# Designing an antibody against a Campylobacter Mod protein

The target is the type III restriction-modification system EcoPI enzyme Mod from Campylobacter, possibly a single domain of it.

Target sequence: MTALLTTFAVYDGIKLTDEPKRVDLEGYEGYYAQKKLYLINENFNGKNLKALVEKIDSDKEFAPEKIVIYEPSFESSRWRELDEVIKNYANKKNLQISLIARH

Starting antibody Fv, with each chain numbered sequentially: VH: QVQLVQSGAEVKKPGASVKVSCKASGYTFTSYNIHWVRQAPGQGLEWMGEIIPKDGTTNYNEKFNTRVTMTRDTSTSTVYMELSSLRSEDTAVYYCVLDGLAKLDIGGAYWGQGTTVTVSS VL: DIQLTQSPSFLSASVGDRVTITCSASTSVLLMEWYQQKPGKAPKLLIYTTDKLASGVPSRFSGSGSGTEFTLTISSLQPEDFATYYCHQSLYLPLTFGQGTKLEIK

Predicted complex (target, then binder):
């Protein structure tokens, strides 16, 4: 677990015994624990976003309520797309999903 | 088994209003949004708006925003679409649509049988 | 509003033919859906999330695409496939449909 991931997880109150698990999004690695998804790596793209939506729909054990990004890893156009898609998707599915950008 | 059953056909005069009902069954009513889509004779599909049954929040297509009202009754698992100030171009089949897409175990959308509304003088 | 433009609007084909219908979006769209509609009936979902078959849909149907260009393909037409086909985007308000492609028997 990178220092950045650990810092974000501790800030969110994730227990030391609940280490975030790796999540594959069509070749992009995210990290998931306690209904929080961390997207900290570079090169998040449209196919990864499609995979994210598909995983929320298909995997009953994957139900993020908060998605945290490391903002420096995202181009501004990609961050805006992610925000728009998650907002619209949550509305479509009657879900509550917050998107949080961290530096 | 998911079902959407709509009210029967309506014949209206210009300037009147119509209220179409859509009774849902076979799933948890407050878990999924209901959309309304219409189709004029020989024409394509047109999205009118949606309602979120949990709290009654609506999102309308701006084309209809001043004339459409969508409501729901959670005790009867029923949604309603009311279109006012009817015109001849509102003659169409009106569908309620359950947005249950992209679920692993369902993989589909559910449409009511349609309600024909005819507006003629 | 995201305009969806289908090509062709009208297509005549024979049983056994391979058919391709294209949907062009006025701006980038993450996900596309495809519907089949027969006269007097409600539309039936064929493809969701761009490339996934809905339940009970035959494998001769397939979807693909990304960005602004999306495609529905029927690999070998059957008599029951003669219908009108619509692309649909259901992620960005207001929701929109393509104008339809009517597929008729030659």
């Amino acid at each position: 677990m990178t220092a950045l991931l650990t810092t974000f997880a501790v800030y969110d109150g994730i227990k030391l015994t609940d280490e975030p698990k790796r999540v594959d999004l069509e070749g992009y690695e995210g990290y998931y624990a306690q209904k929080k998804l961390y997207l900290i790596n570079e090169n998040f793209n449209g196919k990864n976003l499609k995979a994210l939506v598909e995983k929320i729909d298909s995997d009953k054990e994957f139900a993020p309520e908060k998605i945290v990004i490391y903002e420096p890893s995202f181009e501004s156009s990609r961050w805006r797309e992610l925000d728009e898609v998650i907002k619209n998707y949550a509305n479509k599915k009657n879900l509550q999903i917050s998107l949080i950008a961290r530096h | 088994q998911v079902q959407l059953v709509q009210s029967g056909a309506e014949v209206k005069k210009p300037g009147a209003s119509v209220k179409v009902s859509c009774k849902a069954s076979g799933y948890t009513f407050t878990s999924y949004n209901i959309h309304w889509v219409r189709q004029a004779p020989g024409q394509g599909l047109e999205w009118m708006g949606e309602i979120i049954p949990k709290d009654g929040t609506t999102n309308y297509n701006e084309k209809f925003n001043t004339r459409v009202t969508m409501t729901r009754d959670t005790s009867t698992s029923t949604v309603y679409m009311e279109l006012s100030s009817l015109r001849s171009e509102d003659t169409a089949v009106y569908y309620c649509v359950l947005d249950g897409l992209a679920k692993l175990d369902i993989g589909g959308a559910y449409w009511g049988q349609g309600t024909t509304v005819t507006v003629s003088s | 509003d995201i305009q969806l433009t289908q090509s062709p609007s009208f297509l005549s084909a024979s049983v056994g033919d391979r058919v391709t219908i294209t949907c062009s979006a006025s701006t980038s769209v993450l996900l596309m859906e495809w519907y089949q509609q027969k006269p007097g009936k409600a539309p039936k979902l064929l493809i969701y999330t761009t490339d996934k078959l809905a339940s009970g849909v035959p494998s001769r149907f397939s979807g693909s695409g990304s960005g602004t260009e999306f495609t529905l393909t029927i690999s070998s037409l059957q008599p029951e496939d003669f219908a009108t086909y619509y692309c649909h985007q259901s992620l960005y308000l207001p929701l929109t449909f393509g104008q339809g492609t009517k597929l008729e028997i030659k």

All structures and binding outcomes here are computed predictions, and none comes from a laboratory experiment.

## CDR-H3 and its neighbors

The first mutant, heavy D99T/L104G, is predicted to bind more weakly than the starting design, our initial template. Both positions lie in CDR-H3. Heavy D99 forms a salt bridge with target K92, while heavy L104 rests against target S58 and shares a backbone hydrogen bond with target D57. The mutant cannot be placed reliably on the target, so its contacts are unknown. Threonine cannot supply the charge and glycine may loosen the loop, but either mutation could be responsible.

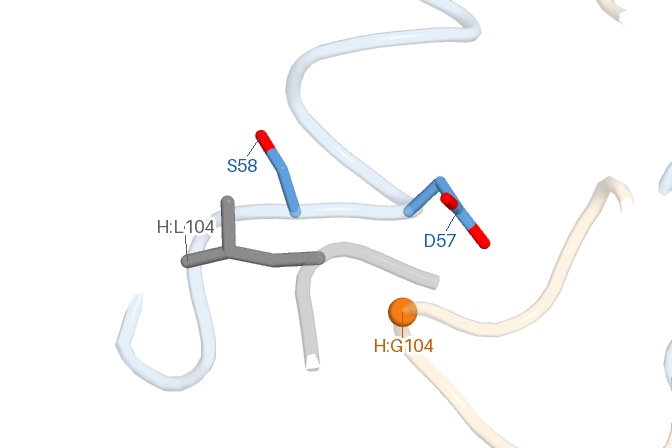
Heavy L104G near target D57 and S58, with the old side chain in gray, the new residue in orange and target residues in blue. Only one of the repeated predictions is pictured each time, with dashes for its possible hydrogen bonds; only those that persist from model to model count as bonds in the text.

Heavy I52K/L104H is predicted to bind much more tightly. In CDR-H2, heavy I52 only grazes target N91 and N94, whereas the lysine hydrogen-bonds to N91. A long side chain tipped with a donor plausibly suits this polar patch better than a hydrocarbon does. Heavy H104 keeps neither of the leucine's contacts, and heavy K54 loses touch with target N94. The new hydrogen bond is the visible gain, though it may not explain so large a change. Both mutations enter the template.

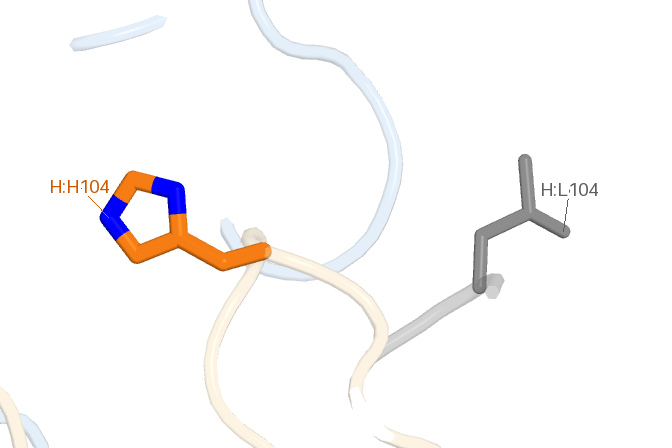
Heavy L104H, with the old binder overlaid on the new pose and no target residue close enough to be drawn.

With heavy N33D/L101V, predicted binding is far weaker than the template's. Heavy N33, in CDR-H1, hydrogen-bonds to the backbone of target N91 and K92, and heavy L101, in CDR-H3, brushes target D57 and K93. No dependable pose emerges for the mutant. An asparagine amide can donate hydrogen bonds to backbone carbonyls and a charged aspartate cannot, which is one possible cause, although the shorter valine may also matter.

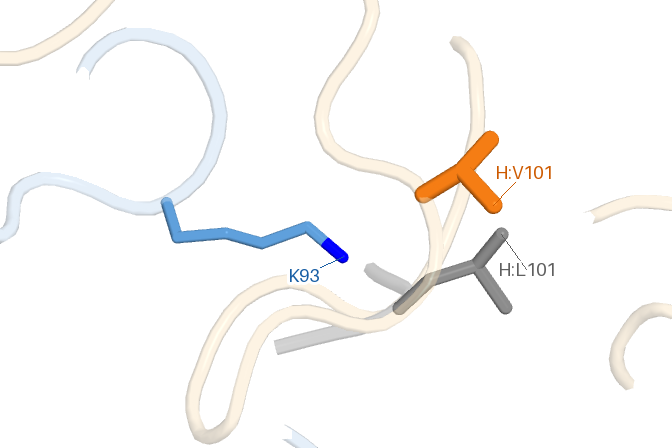
Heavy L101V beside target K93.

Heavy A102E/light L31Q is also predicted to bind much more weakly, again with an uncertain pose. In the template, heavy A102 lies at the edge of contact with target D57 and K93, and light L31, in CDR-L1, leans on target K50. Glutamate might pair with K93, but it could also be repelled by D57. Glutamine, meanwhile, puts a polar group where leucine can cover the hydrocarbon stem of a lysine. The template stays as it is.

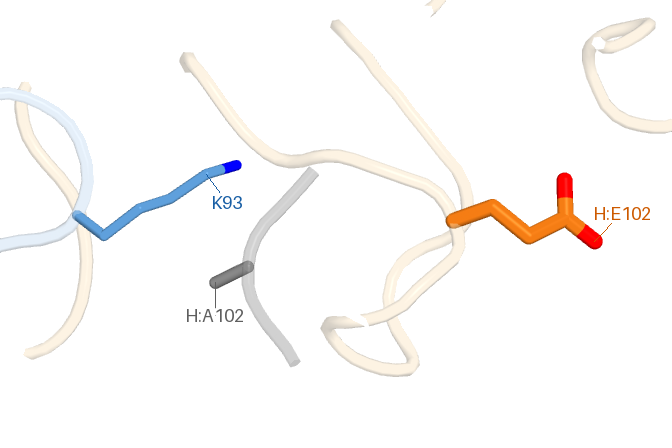
Heavy A102E near target K93, with the mutant overlaid on the earlier design's pose.

## CDR-L3 and CDR-L2

Light S90Y/L91N, a pair in CDR-L3, is predicted to bind more weakly. Light S90 hydrogen-bonds to target K92 through both its side chain and its backbone, while the tyrosine simply lies against that lysine. Light L91 nestles among V85, N88 and Y89 on a target helix, and asparagine retains only the backbone hydrogen bond to N88. CDR-H3 picks up contacts with target D57 and K93, but these apparently cannot make up for the lost hydrogen bonds and hydrophobic contact.

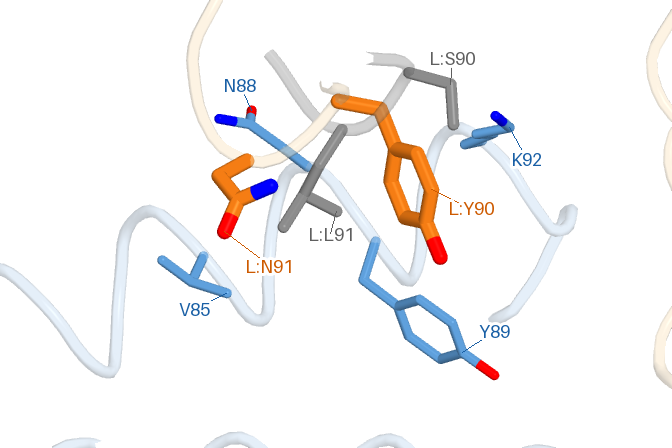
Light S90Y/L91N with target V85, N88, Y89 and K92.

For light K52E/L91I, the prediction is much weaker binding. Light K52, in CDR-L2, forms a salt bridge with target E54 despite sitting near target K50. Glutamate replaces that bridge with a pair of neighboring negative charges. Light I91 only skims the target V85, N88 and Y89 patch and loses the hydrogen bond to N88. Isoleucine is as hydrophobic as leucine but branches closer to the backbone, so shape may count here as well as greasiness. Neither mutation is kept.

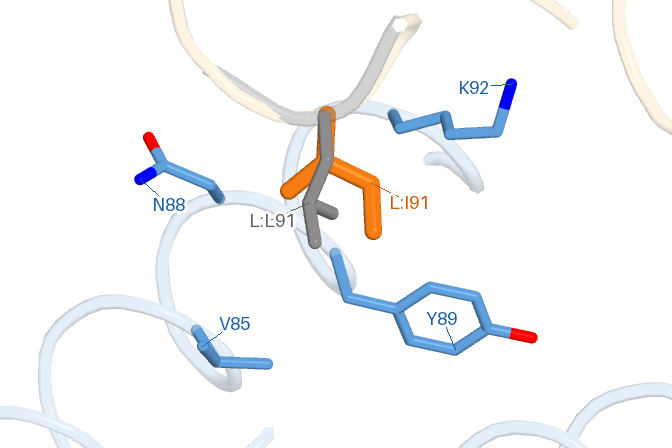
Light L91I with target V85, N88, Y89 and K92.

Light T49L/D51K is predicted to bind more weakly than the template. Within CDR-L2, light T49 makes only glancing contact with target K50 and E54, and the larger leucine settles against target E54 and D57. Light D51 has a salt bridge to target K50 but lies near target E54, while its lysine replacement finds no lasting partner. Light K52 loses its bridge to E54 too. Heavy K103 gains hydrogen bonds to the target backbone, yet the two missing salt bridges seem to weigh more.

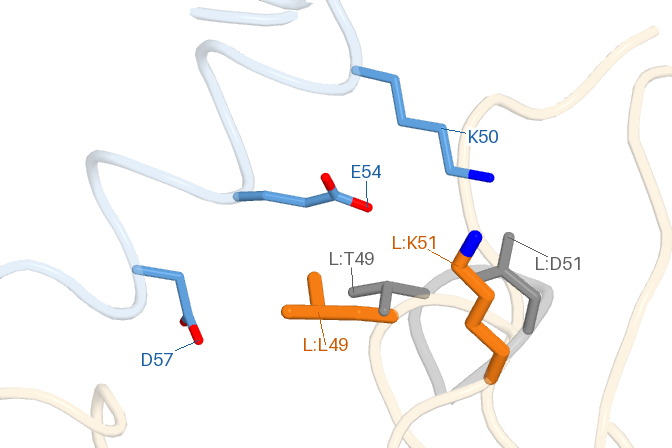
Light T49L/D51K with target K50, E54 and D57.

## The light chain along the target helices

Heavy G107S/light L30F is predicted to bind more tightly. Heavy position 107, in CDR-H3, has no persistent target contact as either glycine or serine. Light L30, in CDR-L1, sits against target L49, K50 and V85, and phenylalanine keeps all three while reaching G46. A broad ring probably suits this largely nonpolar surface, where a glycine leaves room, although an indirect effect of the serine cannot be excluded.

Elsewhere, light E33 gains a salt bridge to target K92, and heavy K52 and K103 gain hydrogen bonds to the backbone of target N91 and F62, respectively. Light K52 loses its bridge to target E54, and light S90 loses its backbone bond to target K92. This mutant becomes the template.

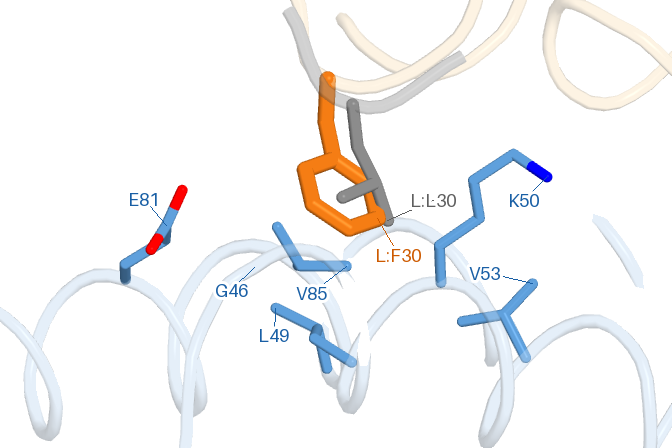
Light L30F with target G46, L49, K50, V53, E81 and V85.

Predicted binding becomes far weaker with light E33L/S90Q. Leucine at light 33, in CDR-L1, gives up the salt bridge to target K92 and makes no regular contact in its place. Light Q90 still hydrogen-bonds to K92 and adds some side-chain contact. Taking an acidic partner away from the lysine is a likely cost, but the interface shifts as well: heavy K103 leaves target D57 and F62, and light L91 leaves target Y89.

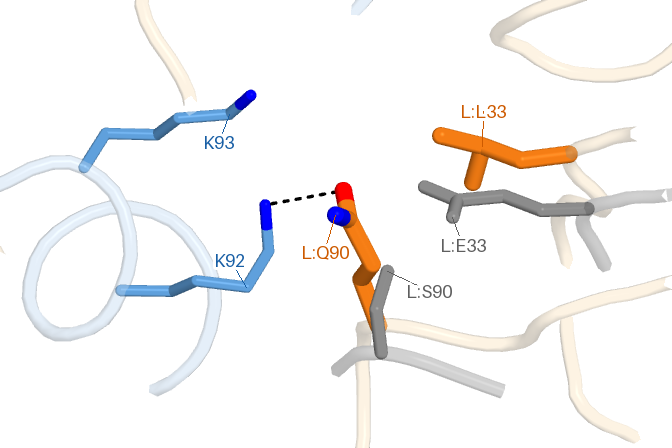
Light E33L/S90Q with target K92 and K93.

Light T50W/S90W is predicted to bind much more weakly. Light T50, in CDR-L2, hardly reaches target K50, whereas tryptophan covers both K50 and E54. The tryptophan at light 90 spreads over target Y89, K92 and K93 but lacks the serine's hydrogen bond to K92. Light E33 also loses its bridge to K92, and light T49 loses the hydrogen bond it now makes to target E54. The rings add contact, apparently at the expense of the polar partners these charged residues need.

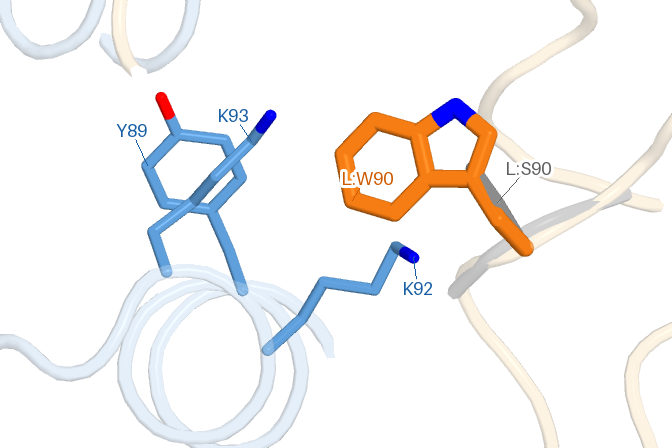
Light S90W with target Y89, K92 and K93.

## CDR-H1 and target N91 to N94

Heavy N33R/L101Y gives much weaker predicted binding. Where heavy N33 bonds to the backbone of both target N91 and K92, arginine engages only N91, through its backbone and side chain. Heavy K52 loses both of its own hydrogen bonds to N91, suggesting that the arginine displaces it. Heavy L101 lies snugly against target D57 and K93 in this template, but tyrosine keeps only a faint contact with K93. Both larger side chains may fit poorly.

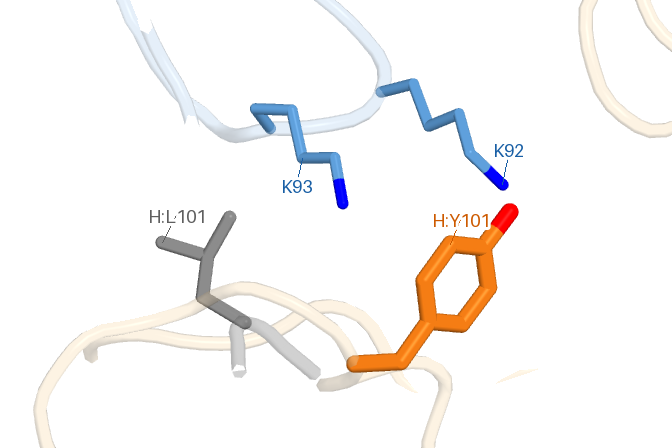
Heavy L101Y near target K92 and K93, with the old binder overlaid on the new pose.

The mutant heavy N33T/E50G is predicted to bind more weakly. Threonine preserves the hydrogen bond to the backbone of target N91 but loses the one to K92. Heavy E50, in CDR-H2, is only marginally in touch with N91, and glycine has no stable contact. Heavy K52 also drops its bond to the N91 backbone. A thinner hydrogen-bond network could explain the result, as could the gap left by glycine, so the template is unchanged.

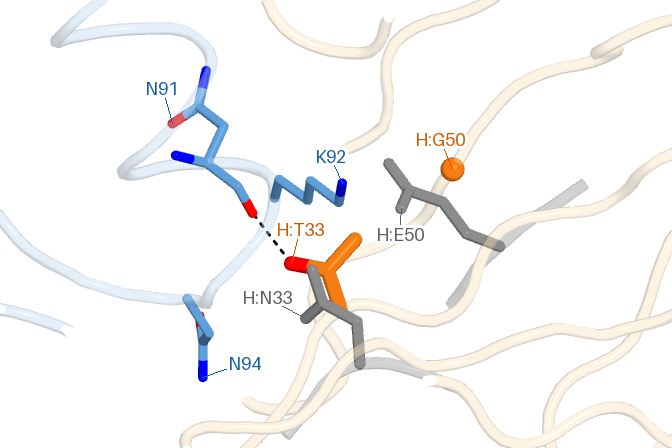
Heavy N33T/E50G with target N91, K92 and N94.

Heavy S31D/light L93E is predicted to bind far more weakly. Heavy position 31, in CDR-H1, bonds to target N94 through its backbone both before and after. Light L93, in CDR-L3, has no consistent contact, while glutamate adds a hydrogen bond to target N91. Heavy K103 loses its contacts with target D57 and F62, but the local changes do not explain so large a decline. Two added negative charges without salt-bridge partners may be costly.

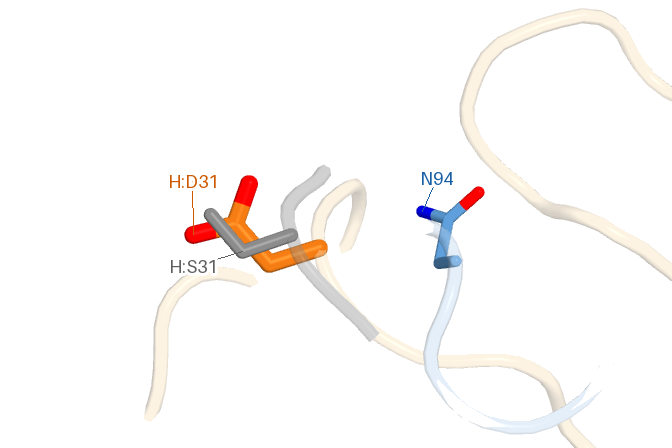
Heavy S31D beside target N94.

## Around target D57

Heavy S31T/A102R is predicted to bind more tightly than the template. Heavy T31 keeps the backbone hydrogen bond to target N94. Heavy A102 already touches target D57 and shares a backbone hydrogen bond with it. Arginine preserves both and adds a further hydrogen bond and a salt bridge to D57, although it also comes near the positive target K93. Charge pairing with D57 is the likeliest explanation and fits the earlier result with glutamate here, but neither mutation is tested alone. Both are carried forward.

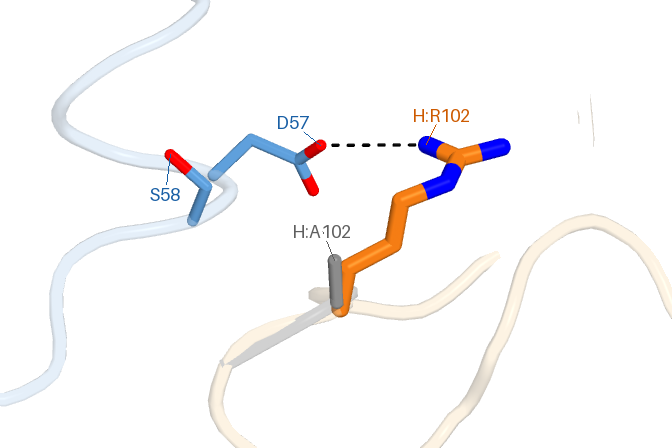
Heavy A102R with target D57 and S58.

With light T49D/S90E, the antibody is predicted to bind much more weakly. Light T49 touches and hydrogen-bonds to target E54. Aspartate instead makes a backbone hydrogen bond to target K50 and puts a negative charge near target D57. Light E90 trades the serine's hydrogen bond for a salt bridge to target K92, which looks attractive in isolation. However, heavy D99 and G100 lose their bonds to target K93, and heavy L101 slips off D57. The extra acids may disturb how CDR-H3 sits, and neither is kept.

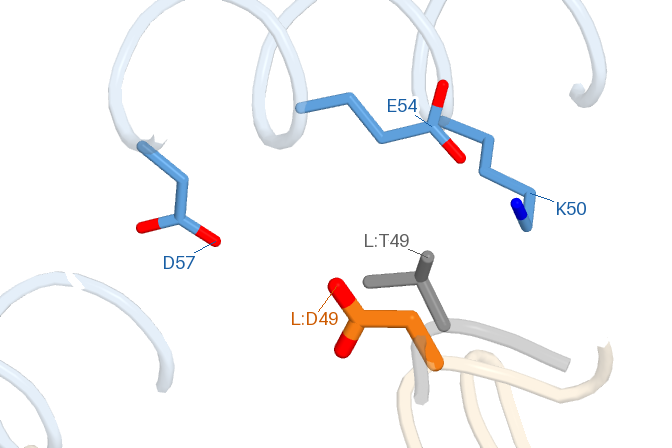
Light T49D with target K50, E54 and D57.

## The whole interface

The best design carries heavy S31T/I52K/A102R/L104H/G107S and light L30F. It is predicted to bind much more tightly than the starting antibody, and its interface is modelled with confidence.

Final sequence: VH: QVQLVQSGAEVKKPGASVKVSCKASGYTFTTYNIHWVRQAPGQGLEWMGEIKPKDGTTNYNEKFNTRVTMTRDTSTSTVYMELSSLRSEDTAVYYCVLDGLRKHDISGAYWGQGTTVTVSS VL: DIQLTQSPSFLSASVGDRVTITCSASTSVFLMEWYQQKPGKAPKLLIYTTDKLASGVPSRFSGSGSGTEFTLTISSLQPEDFATYYCHQSLYLPLTFGQGTKLEIK

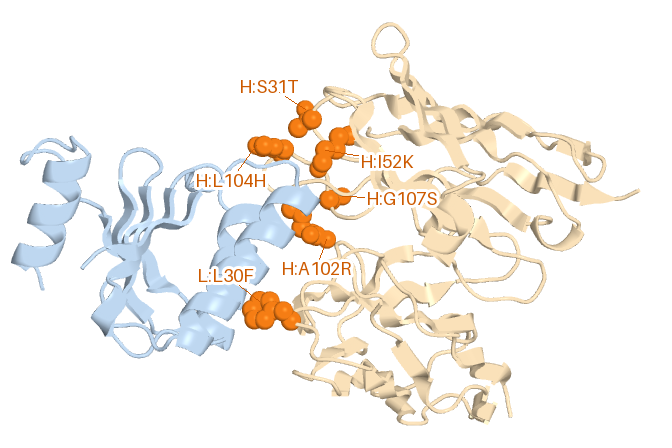
The final complex, with the target in pale blue, the binder in pale orange and side chains that differ from the start as orange spheres.

Because every mutant changes two residues, the preferences at individual positions are inferences. The predictions favor acidic partners for target K92 and K93: heavy D99 bridges to both, and light E33 to K92, with the small hydroxyl of light S90 alongside. Target N91 favors hydrogen-bond donors, supplied by heavy N33 and K52, while the backbone of heavy T31 holds target N94. Around target D57, the favored side chains are basic. Heavy R102 pairs with the aspartate, and heavy K103 lies along target I56 to K60 and bonds to the backbone of I56 and F62, with heavy L101 covering D57 and K93.

On the target helices, the predictions favor well-fitted hydrophobic residues: light F30 over G46, L49, K50 and V85, light L31 against K50, and light L91 against N88 and Y89. Next to them, light D51 supplies an acid for target K50, and light T49 a hydroxyl for target E54.

They disfavor acids near target E54 and D57, removal of the acidic partners of target K50 and K92, and larger residues at light 90. Every mutant that replaces heavy N33, heavy L101 or light L91 is also predicted to bind more weakly. A new contact is a poor guide if it costs the hydrogen bonds and salt bridges already in place.